Nanobody mutations at the surface of the PhiH1 repressor

The target is the PhiH1 repressor from Halobacteria, possibly a single domain of the protein. The binder is a 113-residue nanobody (VHH).

Target sequence: MSRADDRILEHLSERGPDTPKEMADSGCVRFSRQHINQRCKKLVTYGLLVHLENGVYDITRDGKQYLDGELDARDLEAK

Starting binder sequence: QVQLQESGGGLVQAGGSLRLSCAASGNIDLLFIMGWYRQAPGKEREFVAAINWGGFTYYADSVKGRFTISRDNAKNTVYLQMNSLKPEDTAVYYCASALRDYWGQGTQVTVSS

Predicted starting complex, target first:
């Protein structure tokens, strides 16, 4: 897991489905568009995000459980 | 396991409306994000709309402003209100989980000009 990952998950949980571009441009996720995009793709492989279409992502139930401290990131990365 | 059953399809004239329903049963915890997809003959299945448990929605550009996705969590049912229908909306409409691991059987929507 990366520092950006928690910020991305928090943004999507609070604001709804969004793109890496909009997350970067909002100033709420203070990383580059390219970095956010790379992390969104990784978070999909962890099952914490889903890609809806056209670069739009939303948080899954596992993603919300991770933010609530109910999932351990080490268990996800063991994949 | 989850079972999804679509209903509400049919034949309608252009400019008309239909409301699709998707009843879910089984382990509904797996239905955190639900979506509608469609497939016209000879084409790939395409995204139409999604809704999450918190009520946030997202729509494909081709249907934005005409279609409305909603859910009734007490009835475990997701709806797609389709207004201002066009012949290019003709397709089999599928209800699915957003992870695309559970699908309904589909319901045919035919829009005549």
């Amino acid at each position: 897991m990366s520092r950006a990952d928690d910020r991305i998950l928090e943004h999507l949980s609070e604001r709804g489905p969004d793109t890496p571009k909009e997350m970067a441009d909002s100033g709420c996720v203070r990383f580059s568009r390219q970095h956010i995009n790379q992390r969104c793709k990784k978070l999909v492989t962890y099952g914490l995000l889903v890609h809806l279409e056209n670069g739009v992502y939303d948080i899954t139930r596992d993603g919300k459980q991770y933010l609530d401290g109910e999932l351990d990131a080490r268990d996800l990365e063991a994949k | 396991q989850v079972q999804l059953q679509e209903s509400g399809g049919g034949l309608v004239q252009a400019g008309g409306s239909l409301r699709l329903s998707c009843a879910a049963s089984g382990n509904i915890d797996l239905l955190f994000i639900m979506g509608w997809y469609r497939q016209a003959p000879g084409k790939e299945r395409e995204f139409v709309a999604a809704i999450n448990w918190g009520g946030f929605t997202y729509y494909a550009d081709s249907v934005k402003g005409r279609f409305t996705i909603s859910r009734d969590n007490a009835k475990n049912t997701v709806y797609l209100q389709m207004n201002s229908l066009k012949p290019e909306d003709t397709a089999v409409y599928y209800c699915a989980s957003a992870l695309r691991d559970y699908w309904g059987q589909g319901t045919q929507v035919t829009v005549s000009s």

The site spans target strands bearing Val50, Leu52, Glu53, Val56 and Asp58, the loop residues Gly16, Pro17 and Thr60, and the helical Arg15, Arg61 and Lys64. The binder meets it with all three CDR loops and framework Phe47. Numbering is sequential along each chain and follows no antibody scheme.

All structures and binding effects here are computed, not measured. Each step is compared with the reference, the best design so far, which is initially the starting binder.

1. Were the binder to take on phenylalanine 32 to tyrosine and phenylalanine 56 to glycine, the predicted result would be a loss of binding. In the reference, Phe32 of CDR1 rests against target Thr60, Arg61 and Lys64, while Phe56 of CDR2 covers target Arg15, Gly16 and Pro17. The variant has no reliable pose. Removing an entire ring is a plausible cause, though the two mutations cannot be separated.

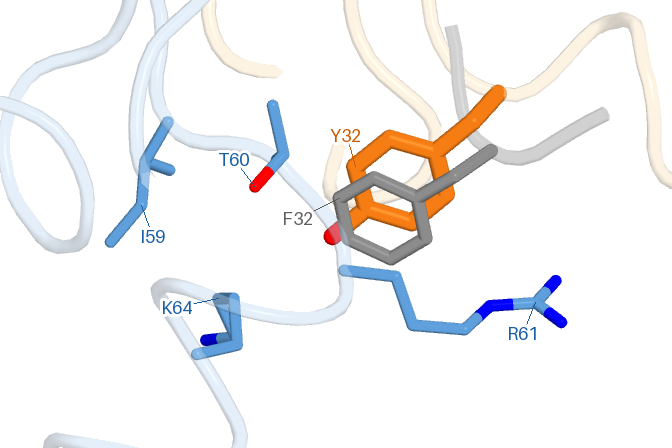
Phenylalanine 32 to tyrosine near target Thr60, Arg61 and Lys64, with the old side chain gray, the new one orange and target residues blue. Here and below, any dashes link polar atoms that lie close in one sampled model; a bond that most other predictions lack is treated as absent in the text.

2. As a result of alanine 50 to methionine and alanine 98 to glutamine, predicted affinity is lost. Binder Ala50 (CDR2) touches target Leu52, and binder Ala98 (CDR3) touches target Val50. The variant cannot be placed with confidence; longer side chains may not fit where methyl groups already reach the target.

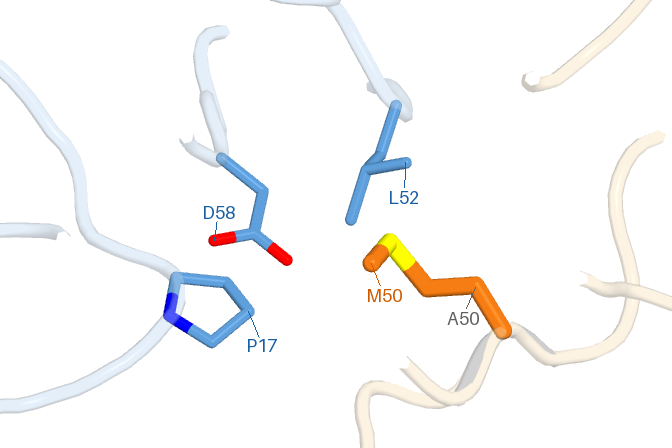
Alanine 50 to methionine, overlaid on the earlier pose, with target Pro17, Leu52 and Asp58.

3. With tyrosine 58 to lysine and alanine 98 to leucine, the binder is expected to bind far less readily. The ring of binder Tyr58, in CDR2, lies across target Leu52, Glu53 and Val56. Lysine lacks that flat face, and leucine may crowd target Val50, but no dependable pose emerges to confirm either idea.

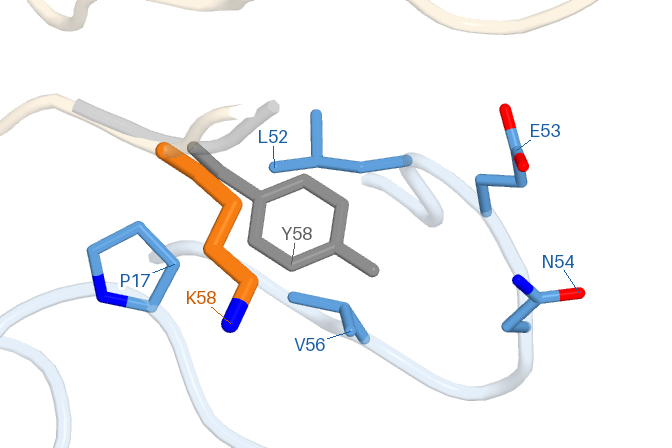
Tyrosine 58 to lysine beside target Pro17, Leu52, Glu53 and Val56.

4. For aspartate 29 to glutamate and isoleucine 33 to tyrosine, both in CDR1, computed affinity declines sharply from the reference. Binder Asp29 forms a salt bridge with target Arg61, and Ile33 sits against target Asp58. The variant's placement is uncertain. Since glutamate preserves the charge, the bulky tyrosine is the likelier culprit.

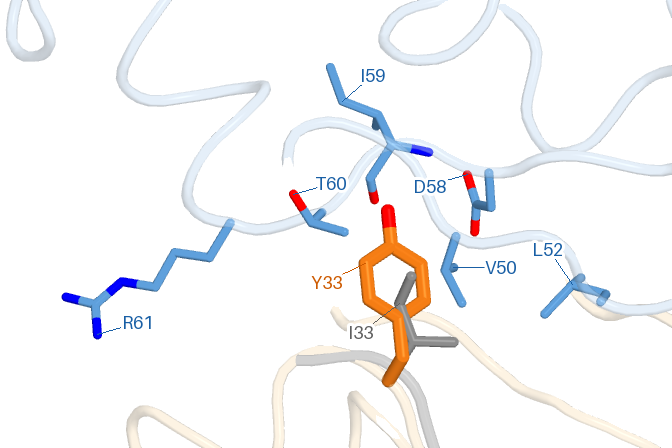
Isoleucine 33 to tyrosine, overlaid on the earlier pose, with target Val50, Asp58 and Thr60.

5. As far as predicted binding goes, phenylalanine 32 to tryptophan with glycine 54 to glutamate is beneficial. Binder Trp32 keeps the contacts with target Thr60, Arg61 and Lys64. In CDR2, where Gly54 made no steady contact, Glu54 adds a salt bridge to target Lys64, a plausible source of the gain. Binder Ile28 replaces Asp29 in packing against target Arg61, Asp29 approaches the like-charged target Asp62, and binder Tyr58 reaches target Pro17. Both mutations enter the reference.

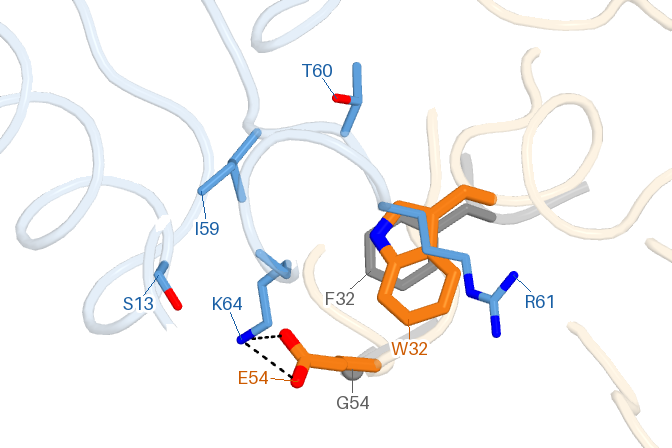
Phenylalanine 32 to tryptophan and glycine 54 to glutamate, with target Thr60, Arg61 and Lys64.

6. Were tryptophan 32 to phenylalanine and isoleucine 33 to tyrosine introduced, a large loss of binding would be expected. Binder Ile33 now nestles against target Val50, Asp58 and Thr60, and the variant finds no convincing pose. Phe32 is accommodated in the starting design, whereas Tyr33 also features in the large loss of step 4, suggesting too little room for a ring at 33.

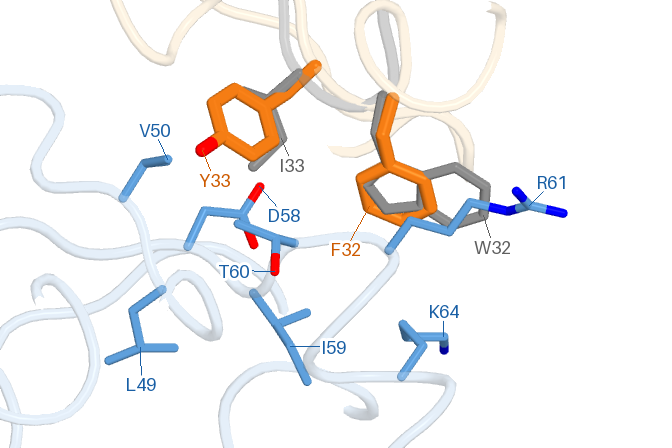
Isoleucine 33 to tyrosine and tryptophan 32 to phenylalanine, overlaid on the earlier pose, with target Val50, Asp58, Thr60 and Arg61.

7. Following isoleucine 28 to aspartate and tyrosine 58 to leucine, much predicted affinity is lost. Binder Ile28 offers a hydrophobic surface to target Arg61, and Tyr58 spans target Pro17, Leu52, Glu53 and Val56. Both replacements probably cover less of the target, although the variant's pose is too uncertain to show this.

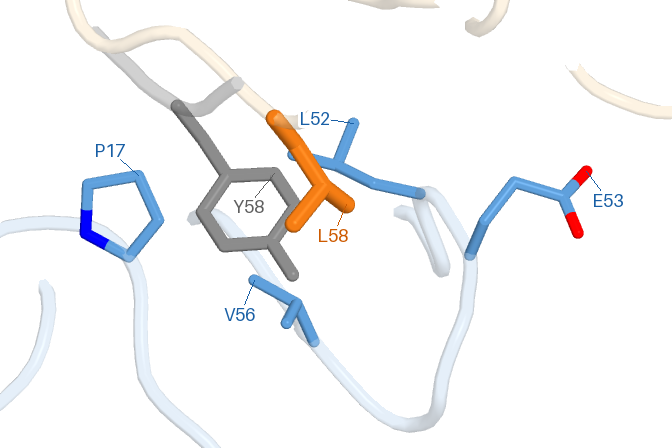
Tyrosine 58 to leucine beside target Pro17, Leu52, Glu53 and Val56.

8. Carrying tryptophan 32 to tyrosine and glutamate 54 to tyrosine, the binder is modelled to bind much less readily. Binder Tyr32 retains target Arg61 but loses Thr60 and Lys64. Tyr54 still touches Lys64 but cannot form the salt bridge, which may explain much of the decline. Binder Asp29 again takes over from Ile28 against target Arg61, and Leu99 of CDR3 leaves target Val50.

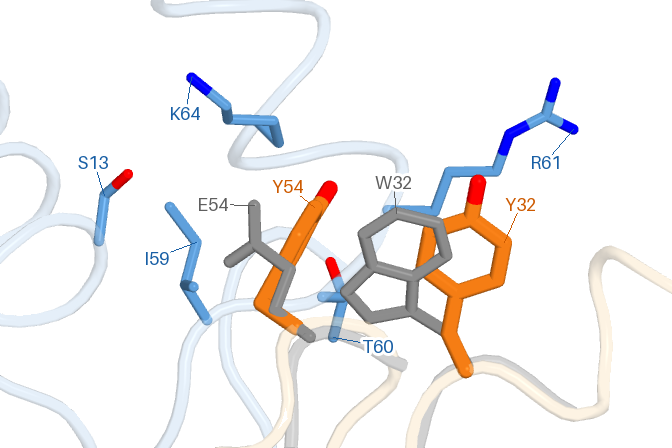
Tryptophan 32 and glutamate 54 each to tyrosine, with target Thr60, Arg61 and Lys64.

9. For phenylalanine 56 to serine and tyrosine 58 to leucine, the computation gives a decline in affinity. Binder Ser56 keeps only target Pro17, giving up Arg15 and Gly16, while Leu58 holds target Leu52 and Val56 but loses Pro17 and Glu53. Binder Leu99 also slips off target Val50. The smaller side chains apparently leave exposed a surface that the rings covered.

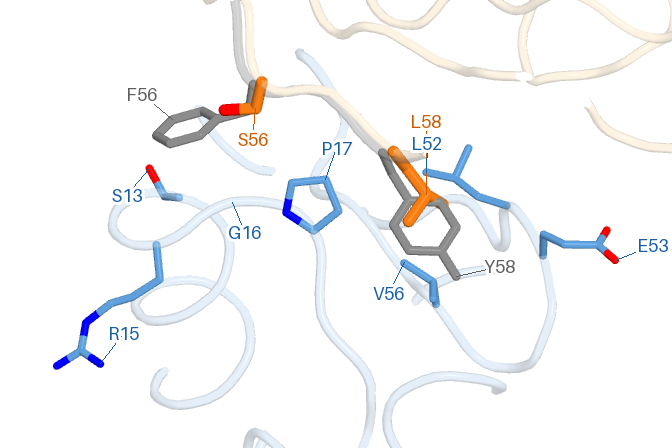
Phenylalanine 56 to serine and tyrosine 58 to leucine, with target Arg15, Pro17, Leu52 and Glu53.

10. In terms of expected binding, isoleucine 28 to arginine with tyrosine 58 to phenylalanine is detrimental. Binder Arg28 only grazes target Arg61, perhaps because like charges repel, and Asp29 packs there instead. Binder Phe58 keeps target Leu52, Glu53 and Val56 but loses Pro17. Either mutation could be responsible.

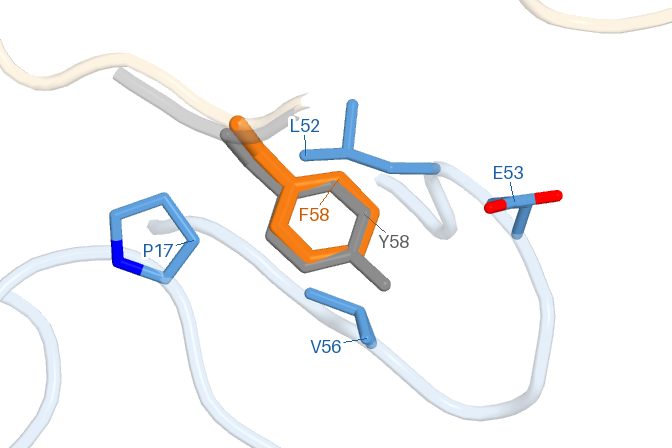
Tyrosine 58 to phenylalanine beside target Pro17, Leu52, Glu53 and Val56.

11. Were the binder to acquire alanine 98 to glutamate and arginine 100 to tyrosine, modelled binding would weaken. Binder Glu98 trades target Val50 for Leu52, bringing a charge to a hydrophobic patch that probably suits it poorly. Binder Ile28 also leaves target Arg61. Neither residue at CDR3 position 100 contacts the target steadily, so the contacts do not explain its part.

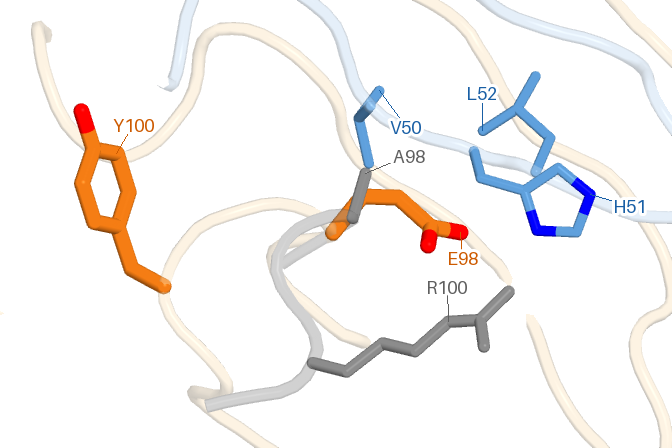
Alanine 98 to glutamate and arginine 100 to tyrosine, with target Val50, His51 and Leu52.

12. As a result of asparagine 52 to arginine and tyrosine 59 to histidine, both in CDR2, predicted affinity is gained. Binder Asn52 hydrogen-bonds to target Asp58. The longer, charged Arg52 forms a salt bridge there, packs against target Ser13 and hydrogen-bonds to the backbone of Leu12 and Ser13, despite the nearby positive Lys64. Binder Tyr58 also gains a hydrogen bond to target Glu53. Binder position 59 makes no steady contact before or after, so arginine is the likelier contributor. Both mutations are carried forward.

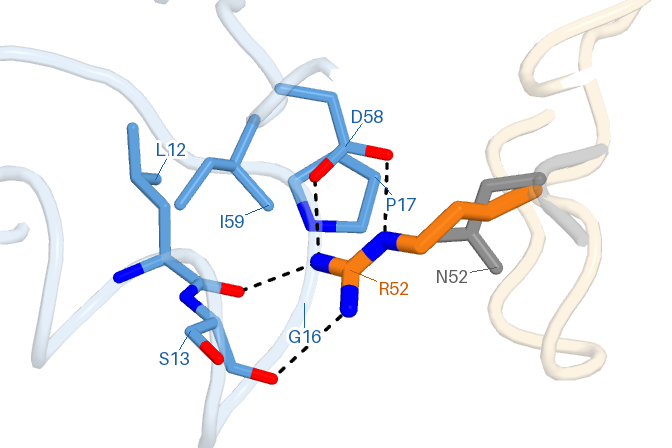
Asparagine 52 to arginine with target Leu12, Ser13 and Asp58.

13. Given isoleucine 33 to serine and arginine 52 to histidine, the binder is predicted to bind far less readily. Both original side chains meet target Asp58, and the variant has no trustworthy pose. Histidine, shorter and mostly neutral, is unlikely to reproduce arginine's salt bridge and backbone bonds, while serine offers little to pack with.

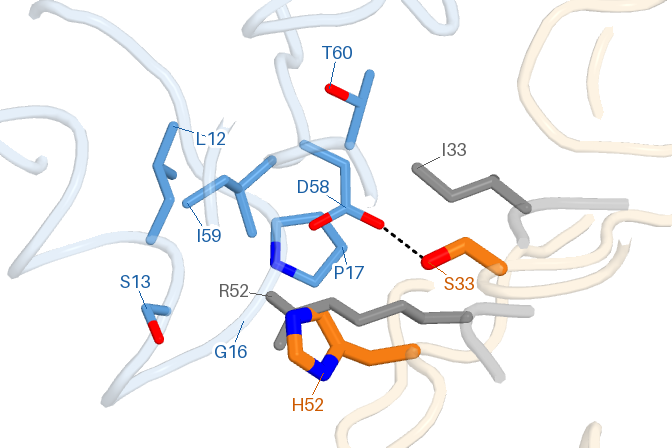
Arginine 52 to histidine and isoleucine 33 to serine, with target Leu12, Ser13 and Asp58.

14. For tryptophan 32 to tyrosine and tyrosine 58 to histidine, computed affinity improves on the reference. Binder Trp32 by now touches target Thr60 and Arg61 and hydrogen-bonds to the Ile59 backbone; Tyr32 gives up that bond but regains Lys64. Binder His58 loses target Leu52, yet keeps Pro17, Val56 and the packing and hydrogen bond with Glu53. These exchanges do not clearly explain the gain, but they suggest that the losses in steps 1 and 8 reflect the partner mutations or the setting more than Tyr32 itself. This variant becomes the reference.

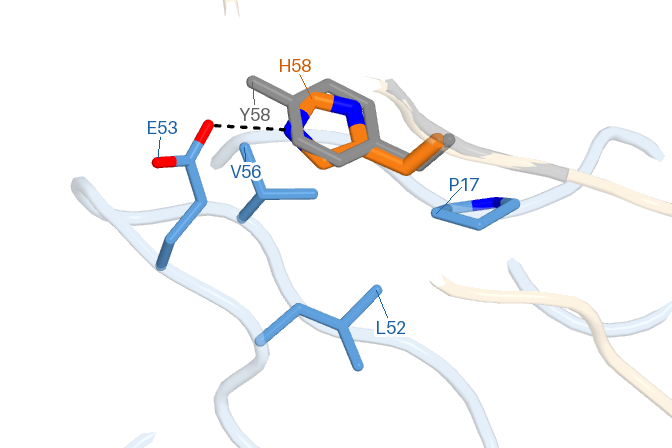
Tyrosine 58 to histidine beside target Pro17, Leu52, Glu53 and Val56.

15. As far as modelled binding goes, isoleucine 33 to valine with arginine 52 to glycine is unfavorable. Binder Val33 merely brushes target Val50, Leu52, Asp58 and Ile59, where Ile33 rested on Asp58. Gly52 scarcely reaches Asp58 and forfeits the salt bridge and the bonds to target Leu12 and Ser13, presumably the greater cost.

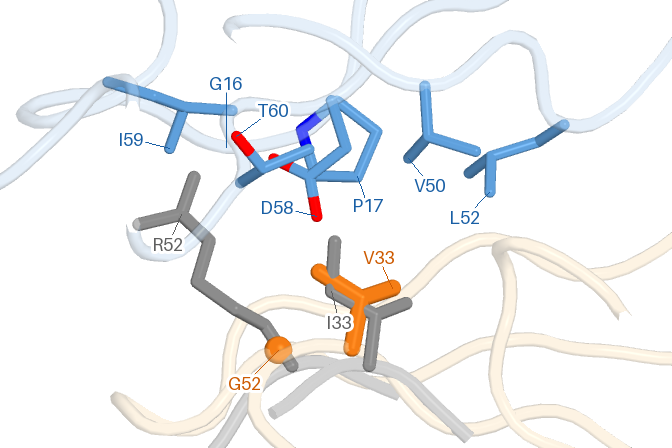
Arginine 52 to glycine and isoleucine 33 to valine, with target Val50, Leu52, Asp58 and Ile59.

16. Were the binder to take on phenylalanine 56 to histidine and leucine 99 to asparagine, essentially no change in binding would be expected. Binder Phe56 covers target Glu14, Arg15 and Gly16, whereas His56 keeps only Gly16, and Asn99 makes only faint contact with target Val50. The lost packing may therefore be peripheral. The reference is retained.

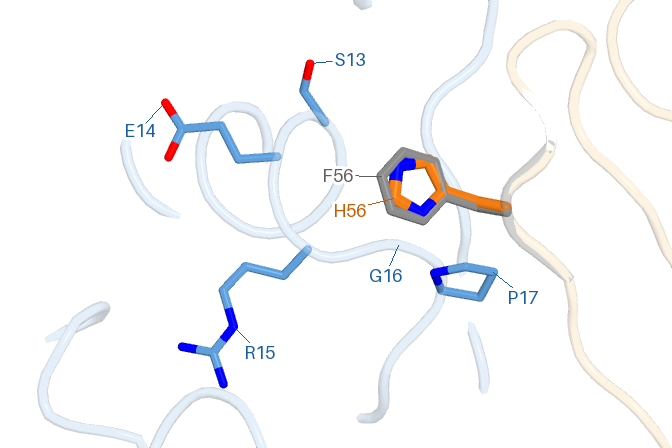
Phenylalanine 56 to histidine with target Glu14, Arg15 and Gly16.

The best design is that of step 14, which differs from the start by Tyr32, Arg52, Glu54, His58 and His59. It is predicted to bind far better than the starting binder, through a confidently modelled interface.

Final binder sequence: QVQLQESGGGLVQAGGSLRLSCAASGNIDLLYIMGWYRQAPGKEREFVAAIRWEGFTHHADSVKGRFTISRDNAKNTVYLQMNSLKPEDTAVYYCASALRDYWGQGTQVTVSS

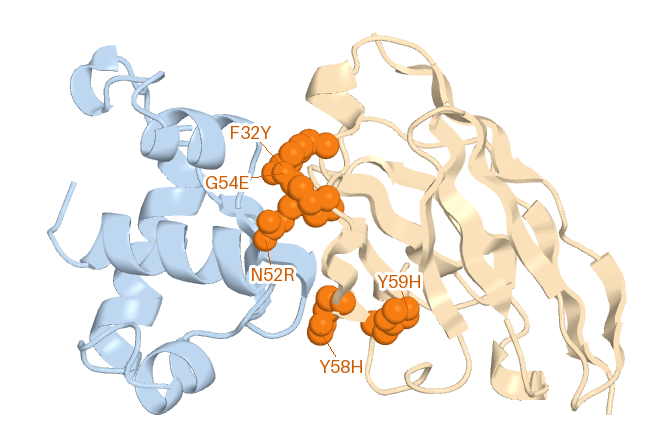
The final complex, with the target pale blue, the binder pale orange and side chains that differ from the start as orange spheres.

The predictions favor complementary charges at the center and edge of this site: binder Arg52 reaching target Asp58 and the Leu12 and Ser13 backbone, Glu54 facing target Lys64, and Asp29 facing target Arg61. They also favor an aromatic residue at binder position 32, against target Thr60, Arg61 and Lys64, and a ring able to donate a hydrogen bond at 58, beside target Glu53. Binder position 56 appears to need a ring over target Gly16, with histidine tolerated.

Around target Val50, Leu52 and Asp58, the preference is for the existing nonpolar residues: binder Ile33, Ala50 and Ala98, alongside Phe47, which is never varied. Binder position 99 seems more permissive. Because the mutations come in pairs, each assignment remains an inference. On that basis, the predictions argue against tyrosine or smaller residues at 33, larger ones at 50 and 98, charge at 28, removal of the rings at 56 and 58, and loss of the charges at 52 and 54.